# A nanobody against D,D-heptose 1,7-bisphosphate phosphatase: reading the interface change by change

E111 is the residue to look at first. It is an acid on a helix of the target, with greasy neighbours L108 and I114 and basic neighbours K112 and R116. A binder here has to satisfy charge and cover hydrophobic surface within a few ångströms.

The target is D,D-heptose 1,7-bisphosphate phosphatase from Bacteroidota, possibly one domain of it. The enzyme helps make the heptose used in bacterial surface sugars. Every effect on binding described here, like every structure, comes from computation and not from a laboratory test.

Target sequence: MNKAIFLDRDGVINSDKGHYYIYKVEDFKINEGIVESLQKFQENNFLLIIISNQGGVSKGIYSIKDVEKVHEYLKSNLKKYNIELTEIYYCPHHSSNEKCLCRKPNTLMLEKAIARFNINVSESFLIGDGERDIEAGKKVGLHTIKIDANENISKYCKLIIND

Starting nanobody: QVQLVESGGGLVQAGDSLRLSCAASGRTSGLILMGWFRQAPGKERERVASISLFGLYIDYADSVKGRFTISRDNAKRTLYLQMNTLKPEDTAVYYCAAEDVFDREYWGQGTQVTVSS

Co-folded model of the target and the binder:
Amino acid sequence: MNKAIFLDRDGVINSDKGHYYIYKVEDFKINEGIVESLQKFQENNFLLIIISNQGGVSKGIYSIKDVEKVHEYLKSNLKKYNIELTEIYYCPHHSSNEKCLCRKPNTLMLEKAIARFNINVSESFLIGDGERDIEAGKKVGLHTIKIDANENISKYCKLIIND
Amino acid sequence: QVQLVESGGGLVQAGDSLRLSCAASGRTSGLILMGWFRQAPGKERERVASISLFGLYIDYADSVKGRFTISRDNAKRTLYLQMNTLKPEDTAVYYCAAEDVFDREYWGQGTQVTVSS
Repeated sequence: MNKAIFLDRDGVINSDKGHYYIYKVEDFKINEGIVESLQKFQENNFLLIIISNQGGVSKGIYSIKDVEKVHEYLKSNLKKYNIELTEIYYCPHHSSNEKCLCRKPNTLMLEKAIARFNINVSESFLIGDGERDIEAGKKVGLHTIKIDANENISKYCKLIIND
Repeated sequence: QVQLVESGGGLVQAGDSLRLSCAASGRTSGLILMGWFRQAPGKERERVASISLFGLYIDYADSVKGRFTISRDNAKRTLYLQMNTLKPEDTAVYYCAAEDVFDREYWGQGTQVTVSS
């Protein structure tokens, strides 16, 4: 079984200051301490998985292509620091589509990742700035760390890696 | 591959109950979502209910909330739909469906449910 760090995108990986929706590469700013922290997690054999709600897609504010451009930018930027993301899961809307099974709440994205990557939840963590993310993590059995939006997470590294 | 086989359909009176079953076989360990769809004559297929692998996420169409209950038994690889207080409007072919962790979809052949007044 693998251990993983799950992170919300907006307000954790990247700053949400000044933008309610972040869908342009020029607005996507990686928060202080993220690169350092992800390097440490990866060095300690944690898989790195991003979980994101992208409700602006269903509201017509931006497209799936916009989200994918931002995610490619993120992956390219992190690659420069030898950080490899295992996966980025995102939900373009949480309302149901009557013609398909999917309803894309935070819990479903977590269950998918846990099943796909054979994750040991008791050795794994979720870092999020929203109550919905924290509640989803608790439901699946992850350790959870709730932060203030854009907080530097490097101070949690020793707790996660343990001592 | 994954095969889904529905059972439990039939003819009933309005107000009656029915329980549908869907037996899954093959490589079933990665079925992250399972659910029920229905299609009435001359209408488009609609989602009735869905349930996640761990059962922590469950969703219902508004038209069936409070009357239908979805459940899954992963050890038996079986999905269920308990349908209470049936109405003529519930008459349809009911399909079992599943999605694996790679978003591949699987469908059953369907079972007829007919509710007479």

Residues are numbered sequentially along each chain, not by an antibody scheme.

In the starting design, binder I32 (CDR1) lies against target E111 and K112, while L33 covers L101, C102 and L108. In CDR2, S52 hydrogen-bonds to E111, F54 reaches E111 and I114, and L56 covers T107, K139 and V140. In CDR3, V101 and F102 meet R116, and D103 forms a salt bridge with K112.

## L33V/A98R

Binding to the target is what is examined for the L33V/A98R variant, and the predicted result is a large loss relative to the running best, here the starting design. L33 fills a greasy patch at L101, C102 and L108; A98, in CDR3, only grazes L101. The variant has no reliable modelled placement, so its new contacts cannot be read. A bulky charge beside L101 may be unwelcome, but the two changes are not separated.

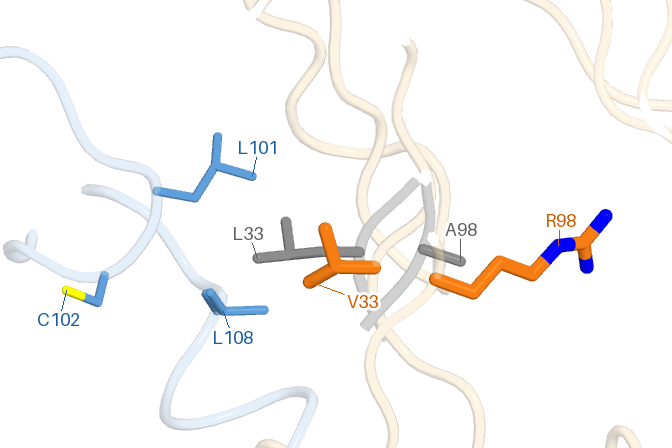
Close-up of L33V/A98R, old side chains gray and new ones orange, with target residues L101, C102 and L108 in blue. Only one of the repeated predictions is pictured each time, with dashes for its possible hydrogen bonds; a bond that most other predictions lack is treated as absent in the text.

## L33Q/Y57H

Under L33Q/Y57H, predicted binding to the target is much worse. L33 has the same greasy contacts as before, and Y57 in CDR2 lightly touches R103 and E111. Again the model settles on no dependable pose. Polar glutamine probably suits the hydrophobic patch poorly, though histidine at 57 could share the blame.

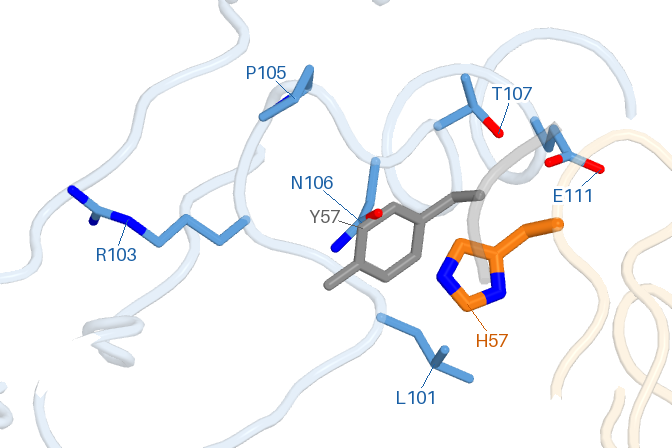
Close-up of Y57H, with target residues including L101, R103, N106 and E111.

## E99L

In the event of E99L, affinity for the target will probably increase. E99, in CDR3, makes only slight contact with L101 and K112, and L99 makes no steady contact at all. The visible gains are elsewhere: I32 now also reaches L108, and F54 reaches V140. The contacts do not show how position 99 brings this about. E99L is carried forward.

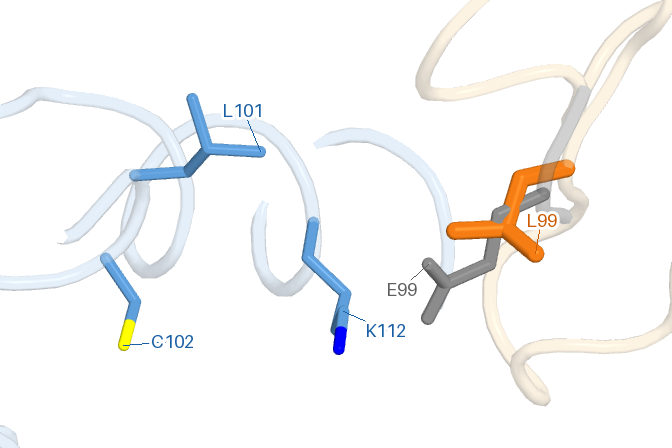
Close-up of E99L, with target residues L101, C102 and K112.

## Y57F

Y57F leaves the predicted hold of the binder on the target, versus the running best, about as it was. Y57 now rests against L101; F57 keeps that contact and adds N106. The tyrosine hydroxyl therefore seems to matter little here, as the aromatic ring is common to both. The running best keeps Y57.

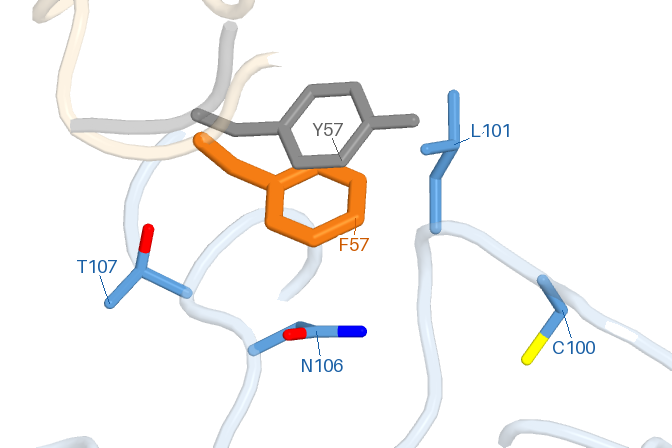
Close-up of Y57F, with target residues C100, L101, N106 and T107.

## I32L/E105L

Binding to the target is what is examined for the I32L/E105L variant, and the predicted result is a gain over the running best. At 32, in CDR1, leucine touches the same L108, E111 and K112 as isoleucine did. At 105, in CDR3, neither residue has a steady target contact. The whole pose shifts, and the contact list does not explain the gain or divide it between the two changes. Both are carried forward.

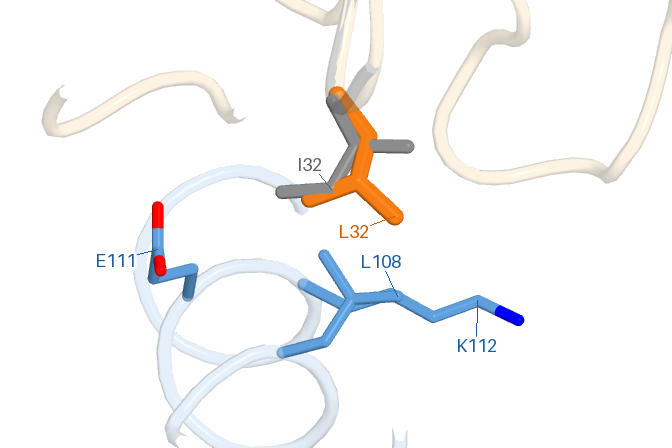
Close-up of I32L, with target residues L108, E111 and K112.

## L56Y

Under L56Y, predicted binding to the target is worse. L56, in CDR2, covers T107, K139 and V140. Y56 keeps all three and adds E111, yet F54 loses its contact with V140. The larger ring may crowd its neighbour, so that a gain at one position is paid for at another. The running best keeps L56.

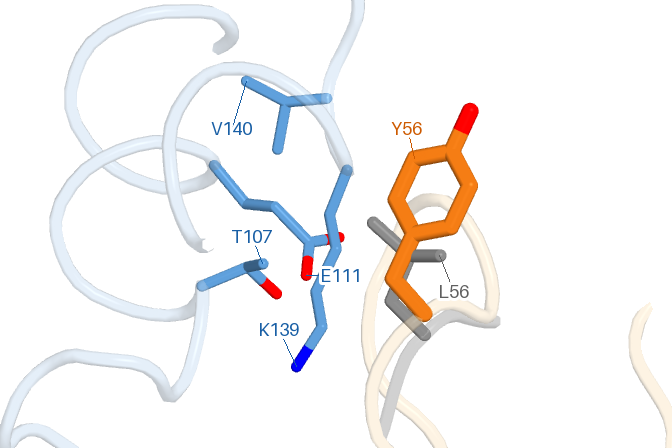
Close-up of L56Y, with target residues T107, E111, K139 and V140.

## L32F/V101P

In the event of L32F/V101P, affinity for the target will probably decrease, and by a large margin. L32 spans L108, E111 and K112, while V101 in CDR3 sits against K112 and R116. No trustworthy pose emerges for the variant. Phenylalanine is bulkier than leucine and proline stiffens a loop; either could disturb the fit, and nothing here tells them apart.

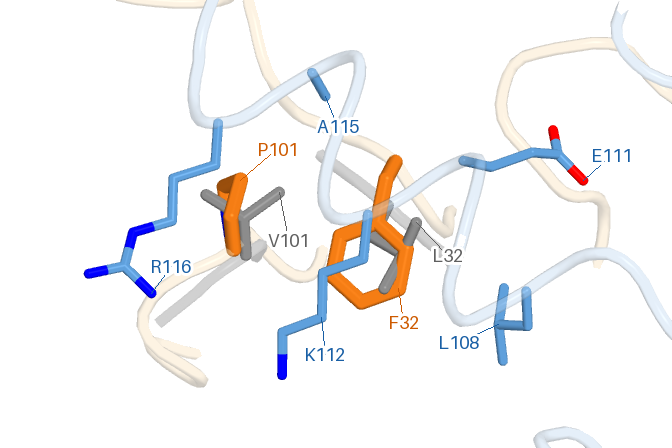
Close-up of L32F/V101P, with target residues L108, E111, K112, A115 and R116.

## S52H

S52H leaves the predicted hold of the binder on the target, versus the running best, far looser. S52, in CDR2, is a small polar residue hydrogen-bonded to E111. With histidine the model finds no convincing pose, so the fate of that bond is unknown. The likeliest reason is size: histidine needs much more room than serine.

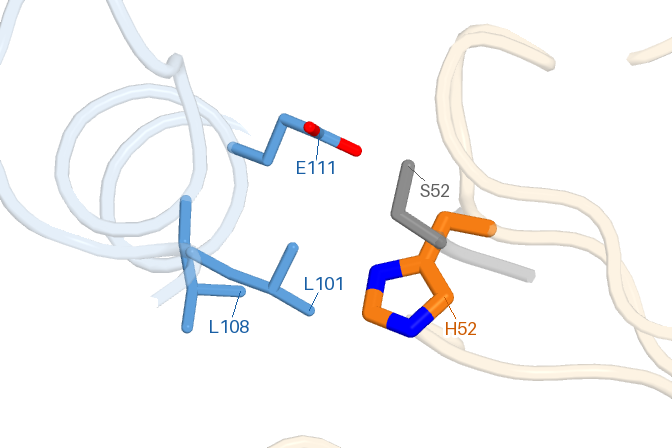
Close-up of S52H, with target residues L101, L108 and E111.

## L56N/V101A

Binding to the target is what is examined for the L56N/V101A variant, and the predicted result is a large loss relative to the running best. L56 covers T107, K139 and V140, and V101 covers K112 and R116. The variant's pose is too uncertain to interpret. Both changes remove greasy surface, which probably weakens the packing, but their shares remain unknown.

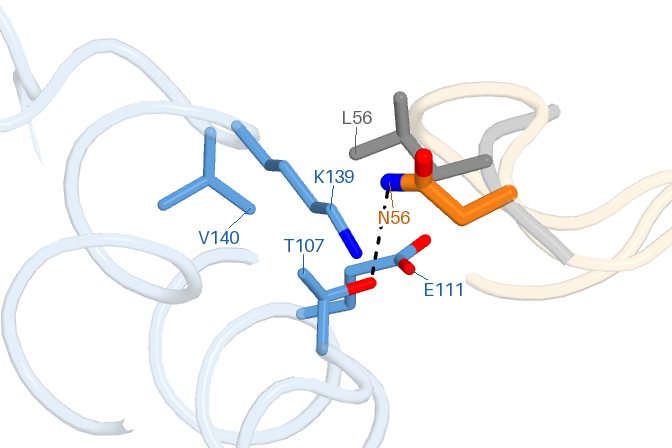
Close-up of L56N, with target residues T107, E111, K139 and V140.

## F102Y

Under F102Y, predicted binding to the target is essentially unaffected. F102, in CDR3, lies against R116, and Y102 does the same. Both offer an aromatic face to the positively charged residue, which may be why the added hydroxyl makes little difference. The running best keeps F102.

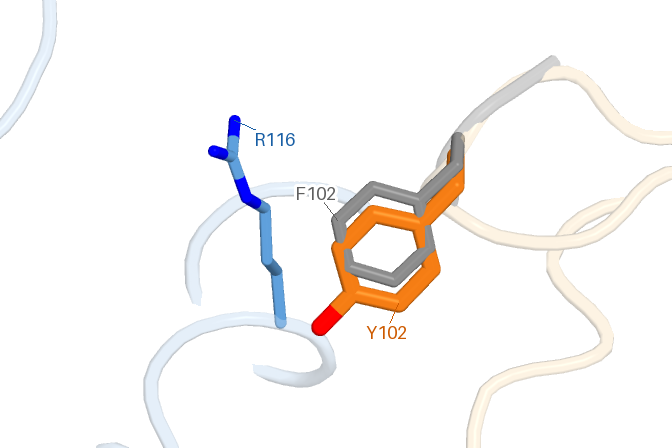
Close-up of F102Y, with target residue R116.

## L99E

In the event of L99E, affinity for the target will probably decrease sharply. This change puts back the starting residue at 99, now in a design that also has L32 and L105. Neither L99 nor E99 has a steady target contact, but the pose shifts. The contacts give no direct reason; the result does agree with the earlier comparison at 99, where leucine was also preferred to glutamate.

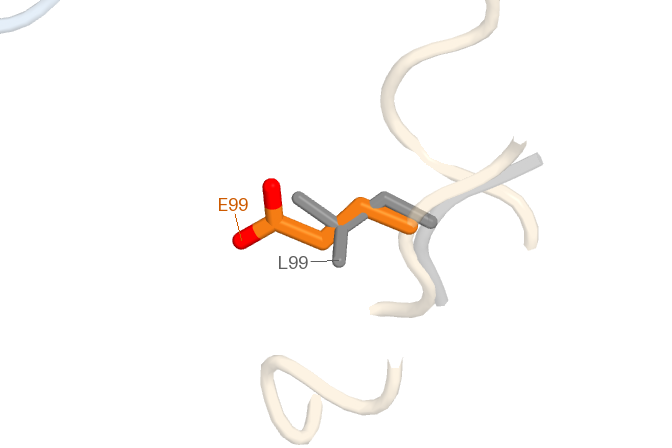
Close-up of L99E, where no target residue is close enough to be drawn.

## D103Y

D103Y leaves the predicted hold of the binder on the target, versus the running best, far looser. D103, in CDR3, forms a salt bridge with K112. Tyrosine has no negative charge to replace it, which probably accounts for much of the loss. The variant itself has no reliable pose.

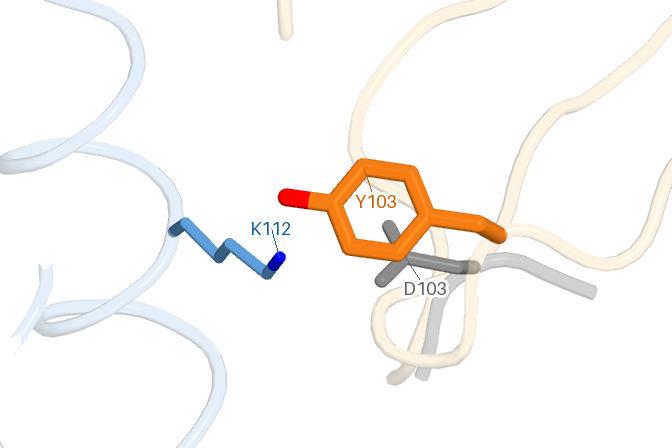
Close-up of D103Y, the variant laid onto the earlier design's pose, with target residue K112.

## G30P

Binding to the target is what is examined for the G30P variant, and the predicted result is a gain over the running best. G30, in CDR1, has no steady contact with the target; P30 rests against A115. Proline brings a compact nonpolar side chain where glycine has none, a plausible source of the gain. G30P is carried forward.

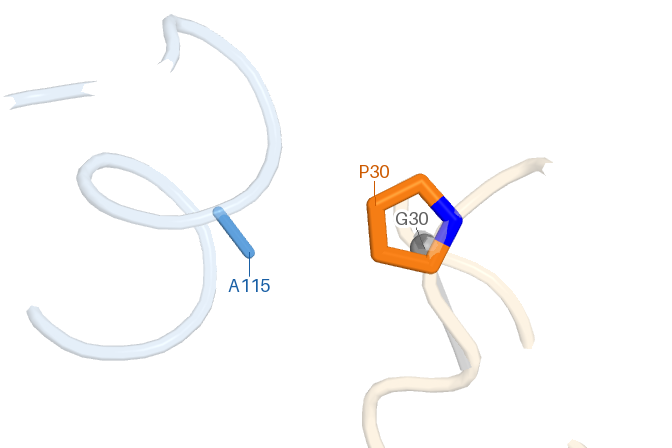
Close-up of G30P, with target residue A115.

## L32I

Under L32I, predicted binding to the target is worse. L32 touches L108, E111 and K112, but I32 keeps only K112. Y57 picks up N106, which does not appear to compensate. The two side chains are equally greasy, so the difference probably lies in shape. The running best keeps L32.

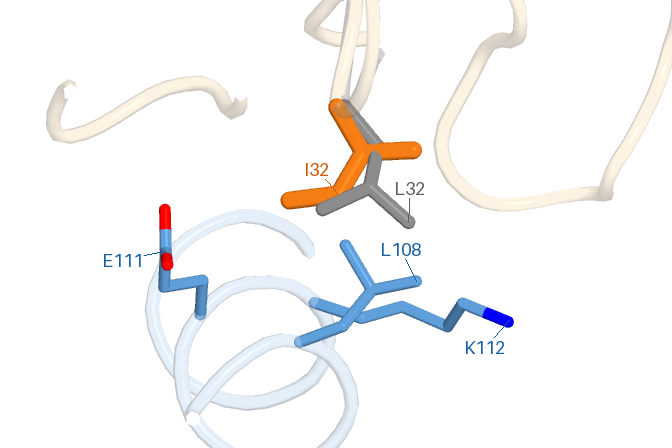
Close-up of L32I, with target residues L108, E111 and K112.

## L32I/F54L

In the event of L32I/F54L, affinity for the target will probably decrease by a large margin. I32 holds L108 and K112 but loses E111. L54, in CDR2, keeps its backbone hydrogen bond to E111 and its packing there, but gives up I114 and V140. L32I alone costs less, so F54L probably adds to the damage, consistent with leucine's smaller surface.

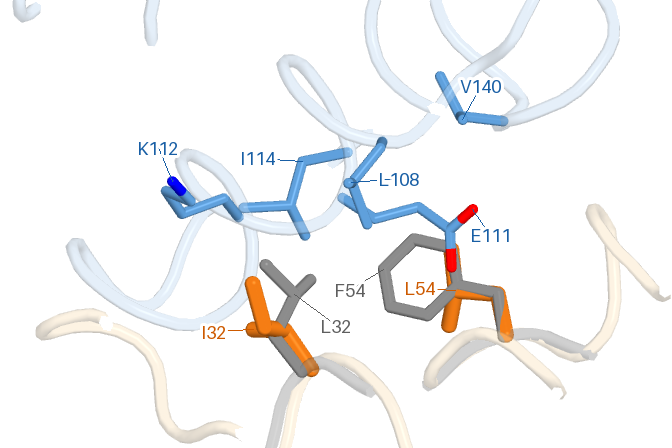
Close-up of L32I/F54L, with target residues L108, E111, K112, I114 and V140.

## L32G/F102N

L32G/F102N leaves the predicted hold of the binder on the target, versus the running best, far looser. L32 covers L108, E111 and K112, and F102 lies against R116. No dependable pose is found for the variant. Glycine removes a greasy side chain and asparagine an aromatic one, so lost packing is the likely reason, with the shares unresolved.

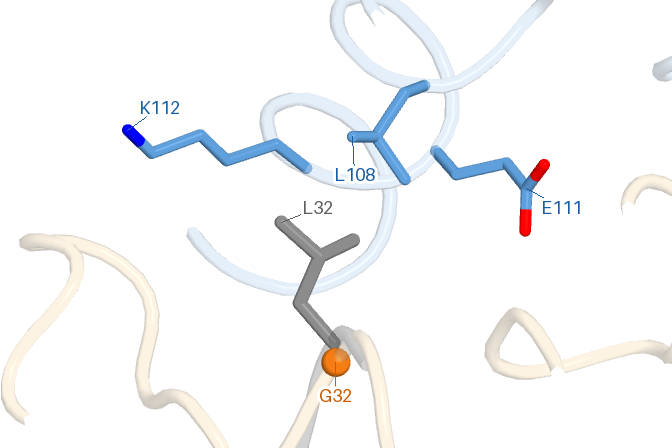
Close-up of L32G, the variant laid onto the earlier design's pose, with target residues L108, E111 and K112.

## The final design

The overall best is the starting nanobody with G30P, I32L, E99L and E105L. It is predicted to bind far better than the start, with a confidently modelled interface.

Final nanobody: QVQLVESGGGLVQAGDSLRLSCAASGRTSPLLLMGWFRQAPGKERERVASISLFGLYIDYADSVKGRFTISRDNAKRTLYLQMNTLKPEDTAVYYCAALDVFDRLYWGQGTQVTVSS

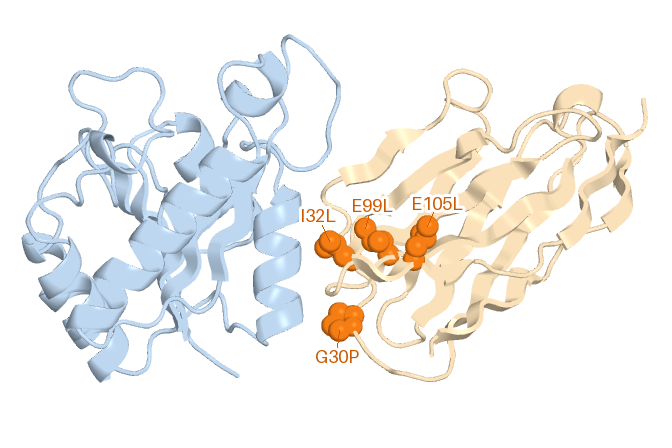
The whole final complex, target pale blue and binder pale orange, with the side chains that differ from the start as orange spheres.

## What this target wants from a binder

The predictions favor a greasy core flanked by well-placed polar groups. At 32, leucine suits L108, E111 and K112 better than isoleucine; phenylalanine and glycine also fared badly there, but only alongside other changes. At 54, phenylalanine reaches I114 and V140 where leucine does not. At 56, leucine is preferred to tyrosine, and probably to asparagine. L33 looks worth keeping against L101, though both of its replacements came with a second change.

Around this core, 52 wants a small polar residue near E111, and 103 wants an acid for K112. An aromatic at 102 suits R116, with or without a hydroxyl, and 57 accepts tyrosine or phenylalanine equally. A small nonpolar proline at 30 adds contact with A115. V101 covers K112 and R116, but it was never tested alone.

Some preferences have no visible contact behind them. Leucine beats glutamate at 99 in both comparisons, while the value of leucine at 105 remains unseparated from I32L. What to avoid is bulk at 52, loss of the acid at 103, a glutamate at 99, and larger side chains at 56 that gain one contact by costing a neighbour another.